Side-chain swaps in a nanobody against an acyltransferase domain

The target was a 2-oxoacid dehydrogenase acyltransferase catalytic domain-containing protein.

Target sequence: MRKTVASRLTEAKQNVPHFYLRKEIIIDELLIVRSRMNEHLAKTNSKLSINDFIIKACALALQAVPAANSVWAGDKILQLKPSDIAIAVAVEDGLFTPVIRDAEAKTLSNLSKEMKELAEKARSKKLMPNEYQGGSFSISNLGMFGIDNFDAVINPPHGAILAVGAGLKKPIVNEDNTITIASVMSLTLSVDHRVIDGALGAELMQNITKYLEDPVLMMA

Starting nanobody, numbered sequentially along the chain: QVQLQESGGGLVQAGGSLRLSCAVSGSTVRISLMGWYRQAPGKQREFVASILGGGLPSYRDSVKGRFTISRDNAKNTVYLQMNSLKPEDTAVYYCNAASPSDDDWDEVTDYWGQGTQVTVSS

This is the structural model for those sequences.
Amino acid sequence: MRKTVASRLTEAKQNVPHFYLRKEIIIDELLIVRSRMNEHLAKTNSKLSINDFIIKACALALQAVPAANSVWAGDKILQLKPSDIAIAVAVEDGLFTPVIRDAEAKTLSNLSKEMKELAEKARSKKLMPNEYQGGSFSISNLGMFGIDNFDAVINPPHGAILAVGAGLKKPIVNEDNTITIASVMSLTLSVDHRVIDGALGAELMQNITKYLEDPVLMMA
Amino acid sequence: QVQLQESGGGLVQAGGSLRLSCAVSGSTVRISLMGWYRQAPGKQREFVASILGGGLPSYRDSVKGRFTISRDNAKNTVYLQMNSLKPEDTAVYYCNAASPSDDDWDEVTDYWGQGTQVTVSS
Repeated sequence: MRKTVASRLTEAKQNVPHFYLRKEIIIDELLIVRSRMNEHLAKTNSKLSINDFIIKACALALQAVPAANSVWAGDKILQLKPSDIAIAVAVEDGLFTPVIRDAEAKTLSNLSKEMKELAEKARSKKLMPNEYQGGSFSISNLGMFGIDNFDAVINPPHGAILAVGAGLKKPIVNEDNTITIASVMSLTLSVDHRVIDGALGAELMQNITKYLEDPVLMMA
Repeated sequence: QVQLQESGGGLVQAGGSLRLSCAVSGSTVRISLMGWYRQAPGKQREFVASILGGGLPSYRDSVKGRFTISRDNAKNTVYLQMNSLKPEDTAVYYCNAASPSDDDWDEVTDYWGQGTQVTVSS
């Protein structure tokens, strides 16, 4: 398993021309919305994580920017229709990337349940090939390790990967030039530059951050 | 210290209107959610309306269509326009503001005003 991951990551770094876009976002509204939803969901023994919102935001962003929902297929670009999102799960012997299919069409609660099930299968090494292959987009979150930001390696043949950093309290400058303390999170989008140019990558990132900074838009 | 100052309460006849306002001052933390709760004598405090910084409101079902919440982010002020008031709307109305907790990202810190009396006579 580790040797296969090493071979894939080596190929990605050597053969995939990476381009990086980084943005710091304010997650204060996201944290409040999640807390309020979890108060209601406690009645049904469900609990949403920040990753559930990130997955949904990416899925919706790929629908808003369909050209970015693409993979490199040798000598051509293949554009996918559904937002199939792979999520990096660390396990004892390496890294698995279970795929949530049609993530744009799933409620946050159903997406959260599916993510928990896939993560458990990954840790117990029970993932079937159709549960970790496919999709166009990956998410890697190292926030639990206190990492501010990082440049993630694309998981081929995906067109992009989103690196998620830690939530931090920081002073920010508001539009009226006042300073307040906000909860912020750094996002780094790695794109395969053969598939996603700078303008397309920027458009995708803008949509991801729109949903995360105004999370009620994800529930429409 | 975060301070919430309500105004606009009073006595009004059924079918009338009132506009509540609440200014938030003294916060070094970004205020992400503002809203209104109410409490009638001998009853529990209940949710009335809330609004996020992006302007999307939420309402208690019994006030939908009659009450409108709005917010001026530059003034850190939230408003509640109450139309078609009924005697059952009689309560002390409390301004609420919320931000993520400093110590626990699963928690929010709520700030409360002193309350303003709204009395709707039949």

All structures were predicted, and every effect on binding was computed from them rather than measured.

The first candidate combined R30I in CDR1 with L52F in CDR2, and the predicted effect was detrimental. The binder's Arg30 had packed against the target's Ile26 and formed a backbone hydrogen bond with its Ile181, while the binder's Leu52 had rested on the target's Glu29. The variant could not be placed reliably, and neither swap could be blamed individually.

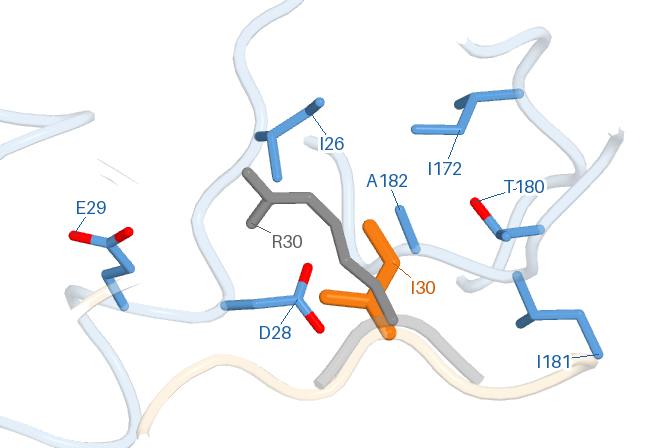
The R30I swap near the target's Ile26, Glu29 and Ile181, with the old side chain gray, the new one orange and target residues blue. Each close-up shows one of several predicted models, with close polar atoms joined by dashes; a bond that most other predictions lack is treated as absent in the text.

With G54Y in CDR2, the binder was predicted to underperform the best design so far, still the starting sequence. Its Gly54 had made a backbone hydrogen bond to the target's Glu29, whereas the variant had no dependable binding orientation. A large aromatic ring may have been hard to accommodate so near the target.

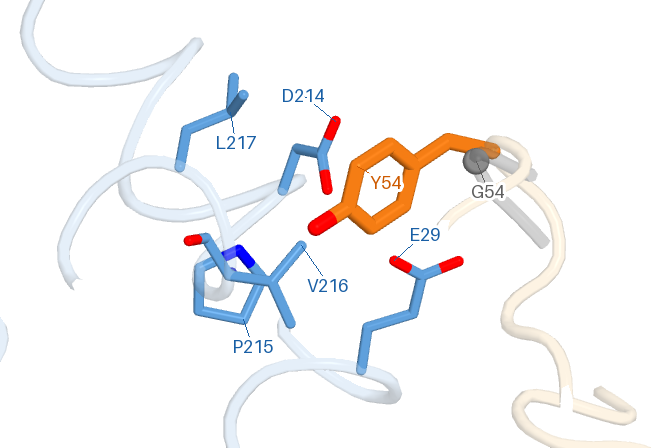
G54Y laid onto the earlier design's pose, near the target's Glu29, Asp214 and Val216.

Once L52F and G53H were introduced together, the nanobody became a tighter binder in the model, and both swaps were kept. The binder's His53 preserved glycine's backbone hydrogen bond to the target's Glu29. Where Leu52 had reached only Glu29, Phe52 also covered the target's Ile32, Val33 and Val216. A broad nonpolar ring plausibly suited this patch of helical surface, although its contribution was not isolated.

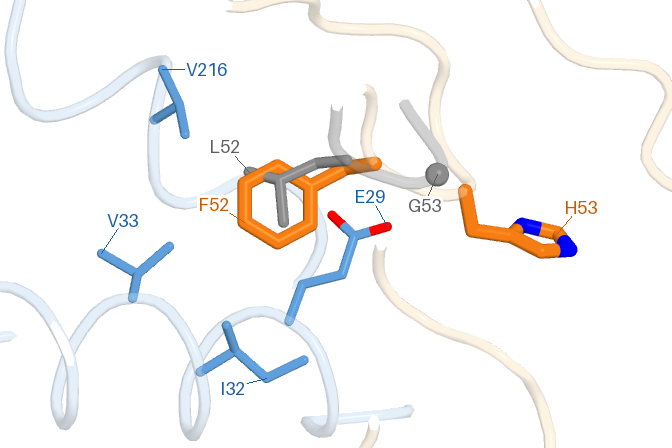
L52F and G53H beside the target's Glu29, Ile32, Val33 and Val216.

The next candidate paired S32M in CDR1 with G54S, and was predicted to be strongly detrimental. The binder's Ser32 had lain against the target's Asp28, and its Gly54 had hydrogen-bonded to the target's Glu29. No credible complex emerged. Both swaps added bulk beside the same helix, so crowding from either was possible.

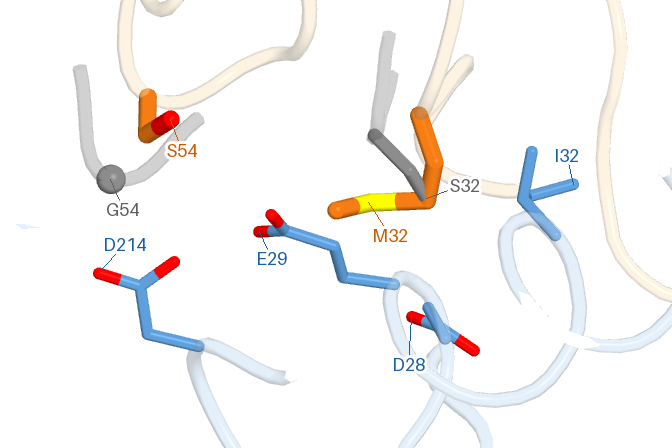
S32M and G54S near the target's Asp28, Glu29 and Ile32.

Carrying F52E and the CDR3 swap D102Y, the binder was expected to fall far short of the best design so far. The pair removed the ring covering the target's nonpolar patch and the salt bridge from the binder's Asp102 to the target's Lys169, and the binding mode became uncertain. Glutamate at 52 might also have been repelled by the target's Glu29, but the two effects could not be separated.

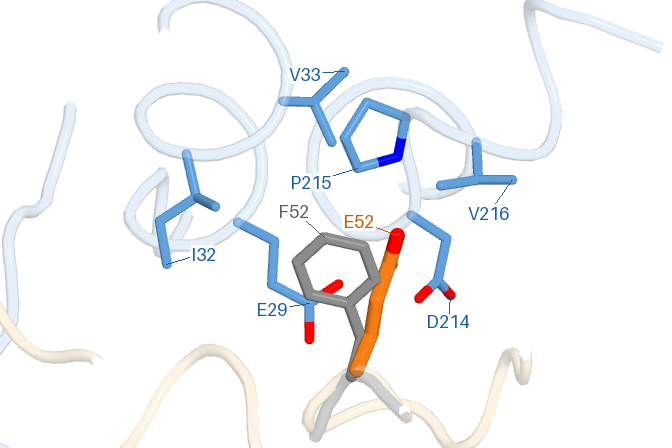
F52E laid onto the earlier design's pose, near the target's Glu29, Ile32, Val33 and Val216.

Introducing S99Y in CDR3 gave a weaker predicted binder. Serine had only grazed the target's Ile32, and tyrosine did no more. Meanwhile the binder's Val29 lost its packing against the target's Ile181, suggesting that the ring disturbed CDR1 without gaining anything itself.

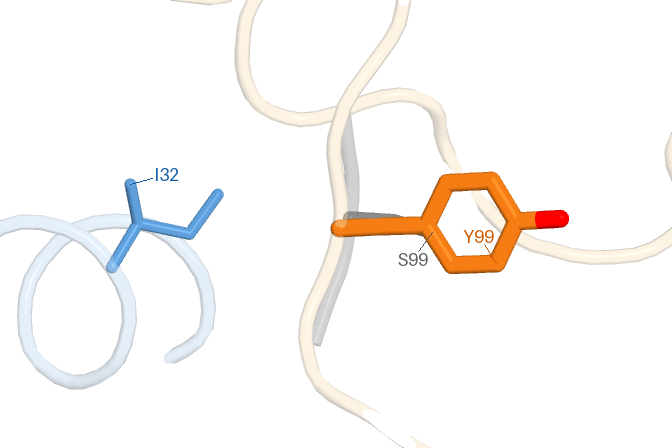
S99Y near the target's Ile32.

The D104S candidate, also altered in CDR3, was computed to be beneficial and became the best design so far. Neither aspartate nor serine touched the target consistently, so the contacts did not explain the gain. Shedding a negative charge may have helped, as might a change in the loop's preferred shape.

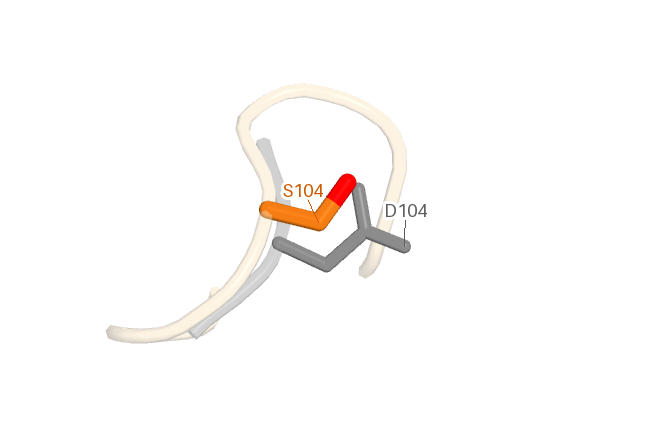
D104S, with no target residue close enough to be drawn.

With D110L in CDR3, the binder appeared in the prediction to trail the best design so far. Its Asp110 had formed a salt bridge with Arg36 on the target's helix. Leucine could not pair with that charge and found no lasting contact of its own, which probably accounted for the loss.

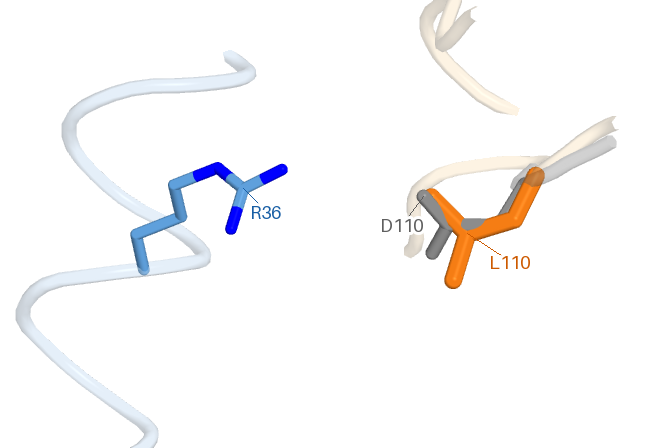
D110L near the target's Arg36.

When D102Y was introduced alone, predicted binding became much weaker. The binder's Asp102 had by then been only brushing the target's Lys169, yet the variant could not be positioned with confidence. That faint contact hardly explained so large a loss, though an acid may have suited the lysine's neighborhood better than a bulky ring. The result showed that D102Y could do harm without F52E.

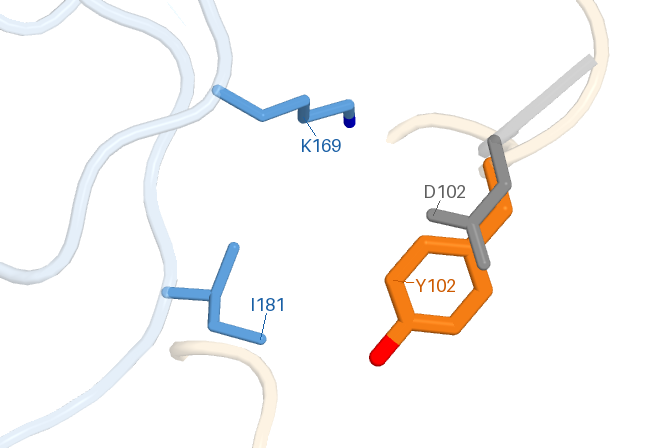
D102Y near the target's Lys169 and Ile181.

A candidate joining L33E in CDR1 to W105I in CDR3 received a strongly unfavorable prediction. The binder's Leu33 had packed on the target's Ile32. Its Trp105 had contacted the target's Leu31, Gly167, Leu168, Lys169 and Ser183, with a backbone hydrogen bond to Arg34. The variant had no well-defined placement. Putting a charge against isoleucine and shrinking a broad indole ring were both plausible causes.

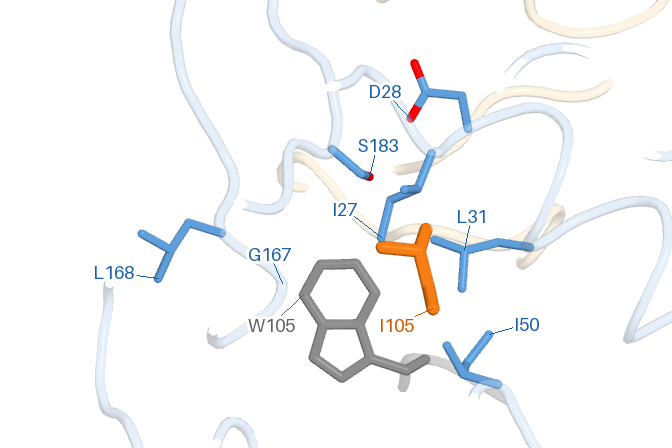
W105I laid onto the earlier design's pose, near the target's Leu31, Gly167, Leu168 and Ser183.

With H53R in place, the binder was predicted to outbind the best design so far, and the swap was carried forward. Its Arg53 kept the backbone hydrogen bond to the target's Glu29 and added a salt bridge to Glu175 in a target loop. The long, positively charged side chain seemed well matched to that acidic loop, enough to outweigh the loss of packing between the binder's Val29 and the target's Ile181.

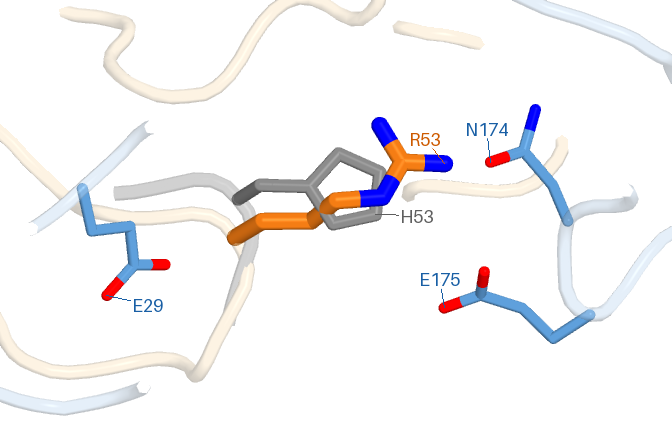
H53R near the target's Glu29, Asn174 and Glu175.

After G54P, the nanobody was modelled as neither a tighter nor a weaker binder, and glycine was retained. Proline packed against the target's Glu29 and Asp214, but the backbone hydrogen bonds from binder positions 53 and 54 to Glu29 disappeared. That glutamate instead gained a salt bridge from the binder's Arg30 and packing from its Ser32. The gains and losses apparently cancelled, so glycine was not indispensable here.

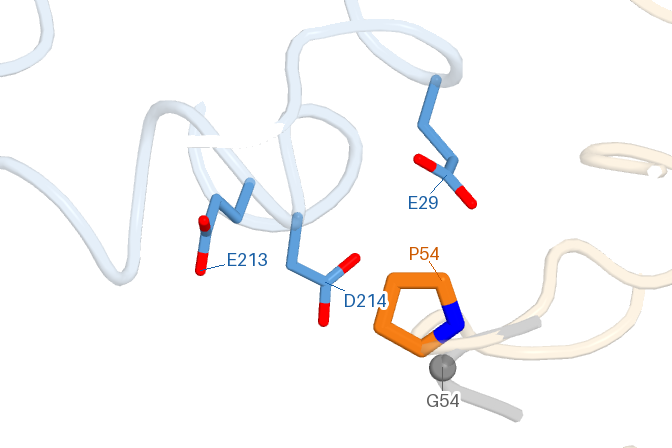
G54P beside the target's Glu29, Glu213 and Asp214.

The S32I candidate was computed to be strongly detrimental. Isoleucine packed against the target's Asp28, Glu29 and Ile32, which serine had only skimmed. The binder's Asn96 also gained a hydrogen bond to the target's Arg36, and its Trp105 reached the target's Ile27 and Ile50. However, the binder's Thr28 and Arg30 both lost their backbone hydrogen bonds to the target's Ile181, and Arg30 left the target's Ile26. The larger side chain probably pushed CDR1 off the target's strand, at a cost the new contacts could not repay.

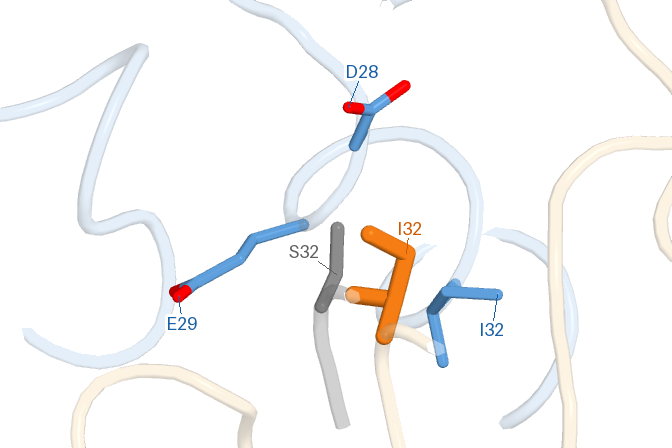
S32I beside the target's Asp28, Glu29 and Ile32.

With F52I and the CDR3 swap A98F, the binder was predicted to perform far below the best design so far. Its Phe52 had spanned the target's Glu29, Ile32, Val33 and Val216, while its Ala98 had lightly touched the target's Ile32 and Arg36. No trustworthy arrangement was found for the variant. Reduced coverage at 52, crowding at 98, or both could have been responsible.

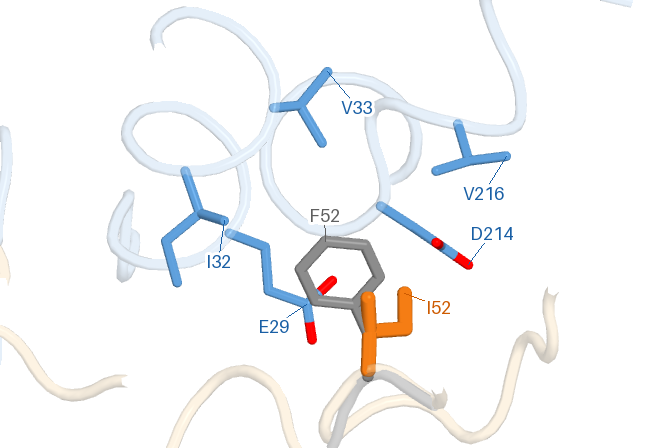
F52I laid onto the earlier design's pose, near the target's Glu29, Ile32, Val33 and Val216.

Introducing P100V and D102E in CDR3 produced a tighter predicted binder, and both swaps were adopted. The binder's Val100 kept proline's packing on the target's Asp28 and Leu31 but not Ile32, and its Glu102, like aspartate, only brushed the target's Lys169. Elsewhere, the binder's Val29 regained the target's Ile181, and its Arg30 gained packing on Asp28 and a salt bridge to Glu29. The binder's Arg53 lost its backbone bond to Glu29, and its Trp105 lost a backbone bond to the target's Arg34 and packing on Ser183. The benefit may have come from better seating of CDR1, but could not be assigned to either swap.

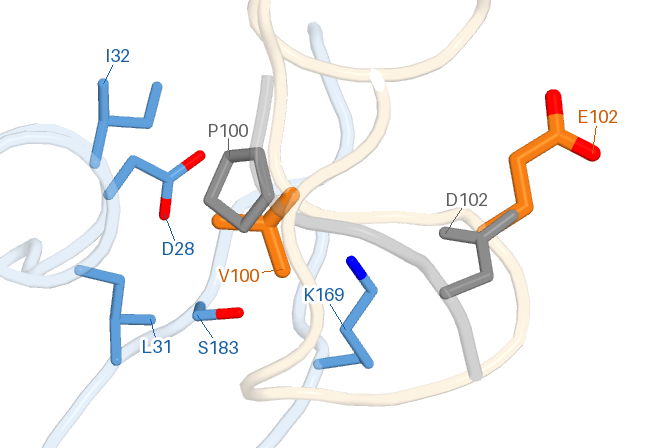
P100V and D102E near the target's Asp28, Leu31, Ile32 and Lys169.

The candidate combining R53Y with S104E was predicted to be detrimental. The binder's Arg53 had by then been paired with the target's Asp176, whereas tyrosine made only glancing contact with the target's Asn174 and Glu175. The binder's Ser104 had made a backbone hydrogen bond to the target's Lys169, which Glu104 merely grazed. The binder's Glu102 took up such a bond and its Val108 gained the target's Leu31, but its Arg30 lost the target's Ile26, Asp28 and Glu29. Removing the positive charge at 53 and restoring an acid at 104 may each have contributed.

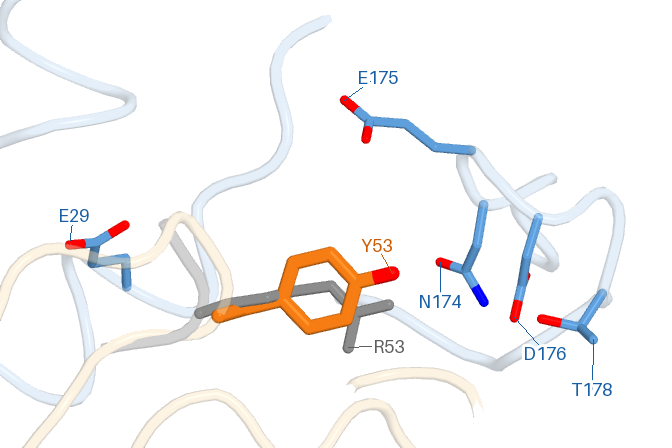
R53Y near the target's Asn174, Glu175 and Asp176.

The best design overall therefore carried L52F, G53R, P100V, D102E and D104S. It had a confidently modelled interface and was predicted to bind far better than the starting nanobody.

Final sequence: QVQLQESGGGLVQAGGSLRLSCAVSGSTVRISLMGWYRQAPGKQREFVASIFRGGLPSYRDSVKGRFTISRDNAKNTVYLQMNSLKPEDTAVYYCNAASVSEDSWDEVTDYWGQGTQVTVSS

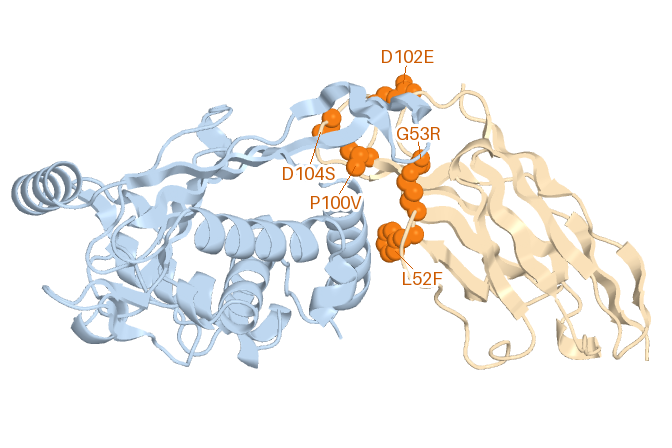
The whole final complex, with the target pale blue, the binder pale orange and side chains that differ from the start shown as orange spheres.

For this target, the predictions favored a binder whose Thr28 and Arg30 formed backbone hydrogen bonds to the target's Ile181, with a small residue at binder position 32. Nonpolar side chains covered the target's helix: the binder's Phe52 on the patch around Ile32, Val33 and Val216, its Leu33 and Val108 on Ile32, and its Val100 on Leu31. The binder's large Trp105 ring spanned the target's Ile27, Leu31, Ile50 and residues 167 to 169. Support for several of these choices came only from contacts or paired swaps.

The predictions also favored complementary charges: arginine at binder position 53 toward the target's Glu175 and Asp176, arginine at 30 toward its Glu29, and aspartate at 110 toward its Arg36. Near the target's Lys169, they favored an acid at binder position 102 and serine at 104. They argued against tyrosine at 54, 99 or 102, against leucine at 110, and against added bulk at 32, where closer local packing came with the loss of the backbone bonds holding CDR1 to the target.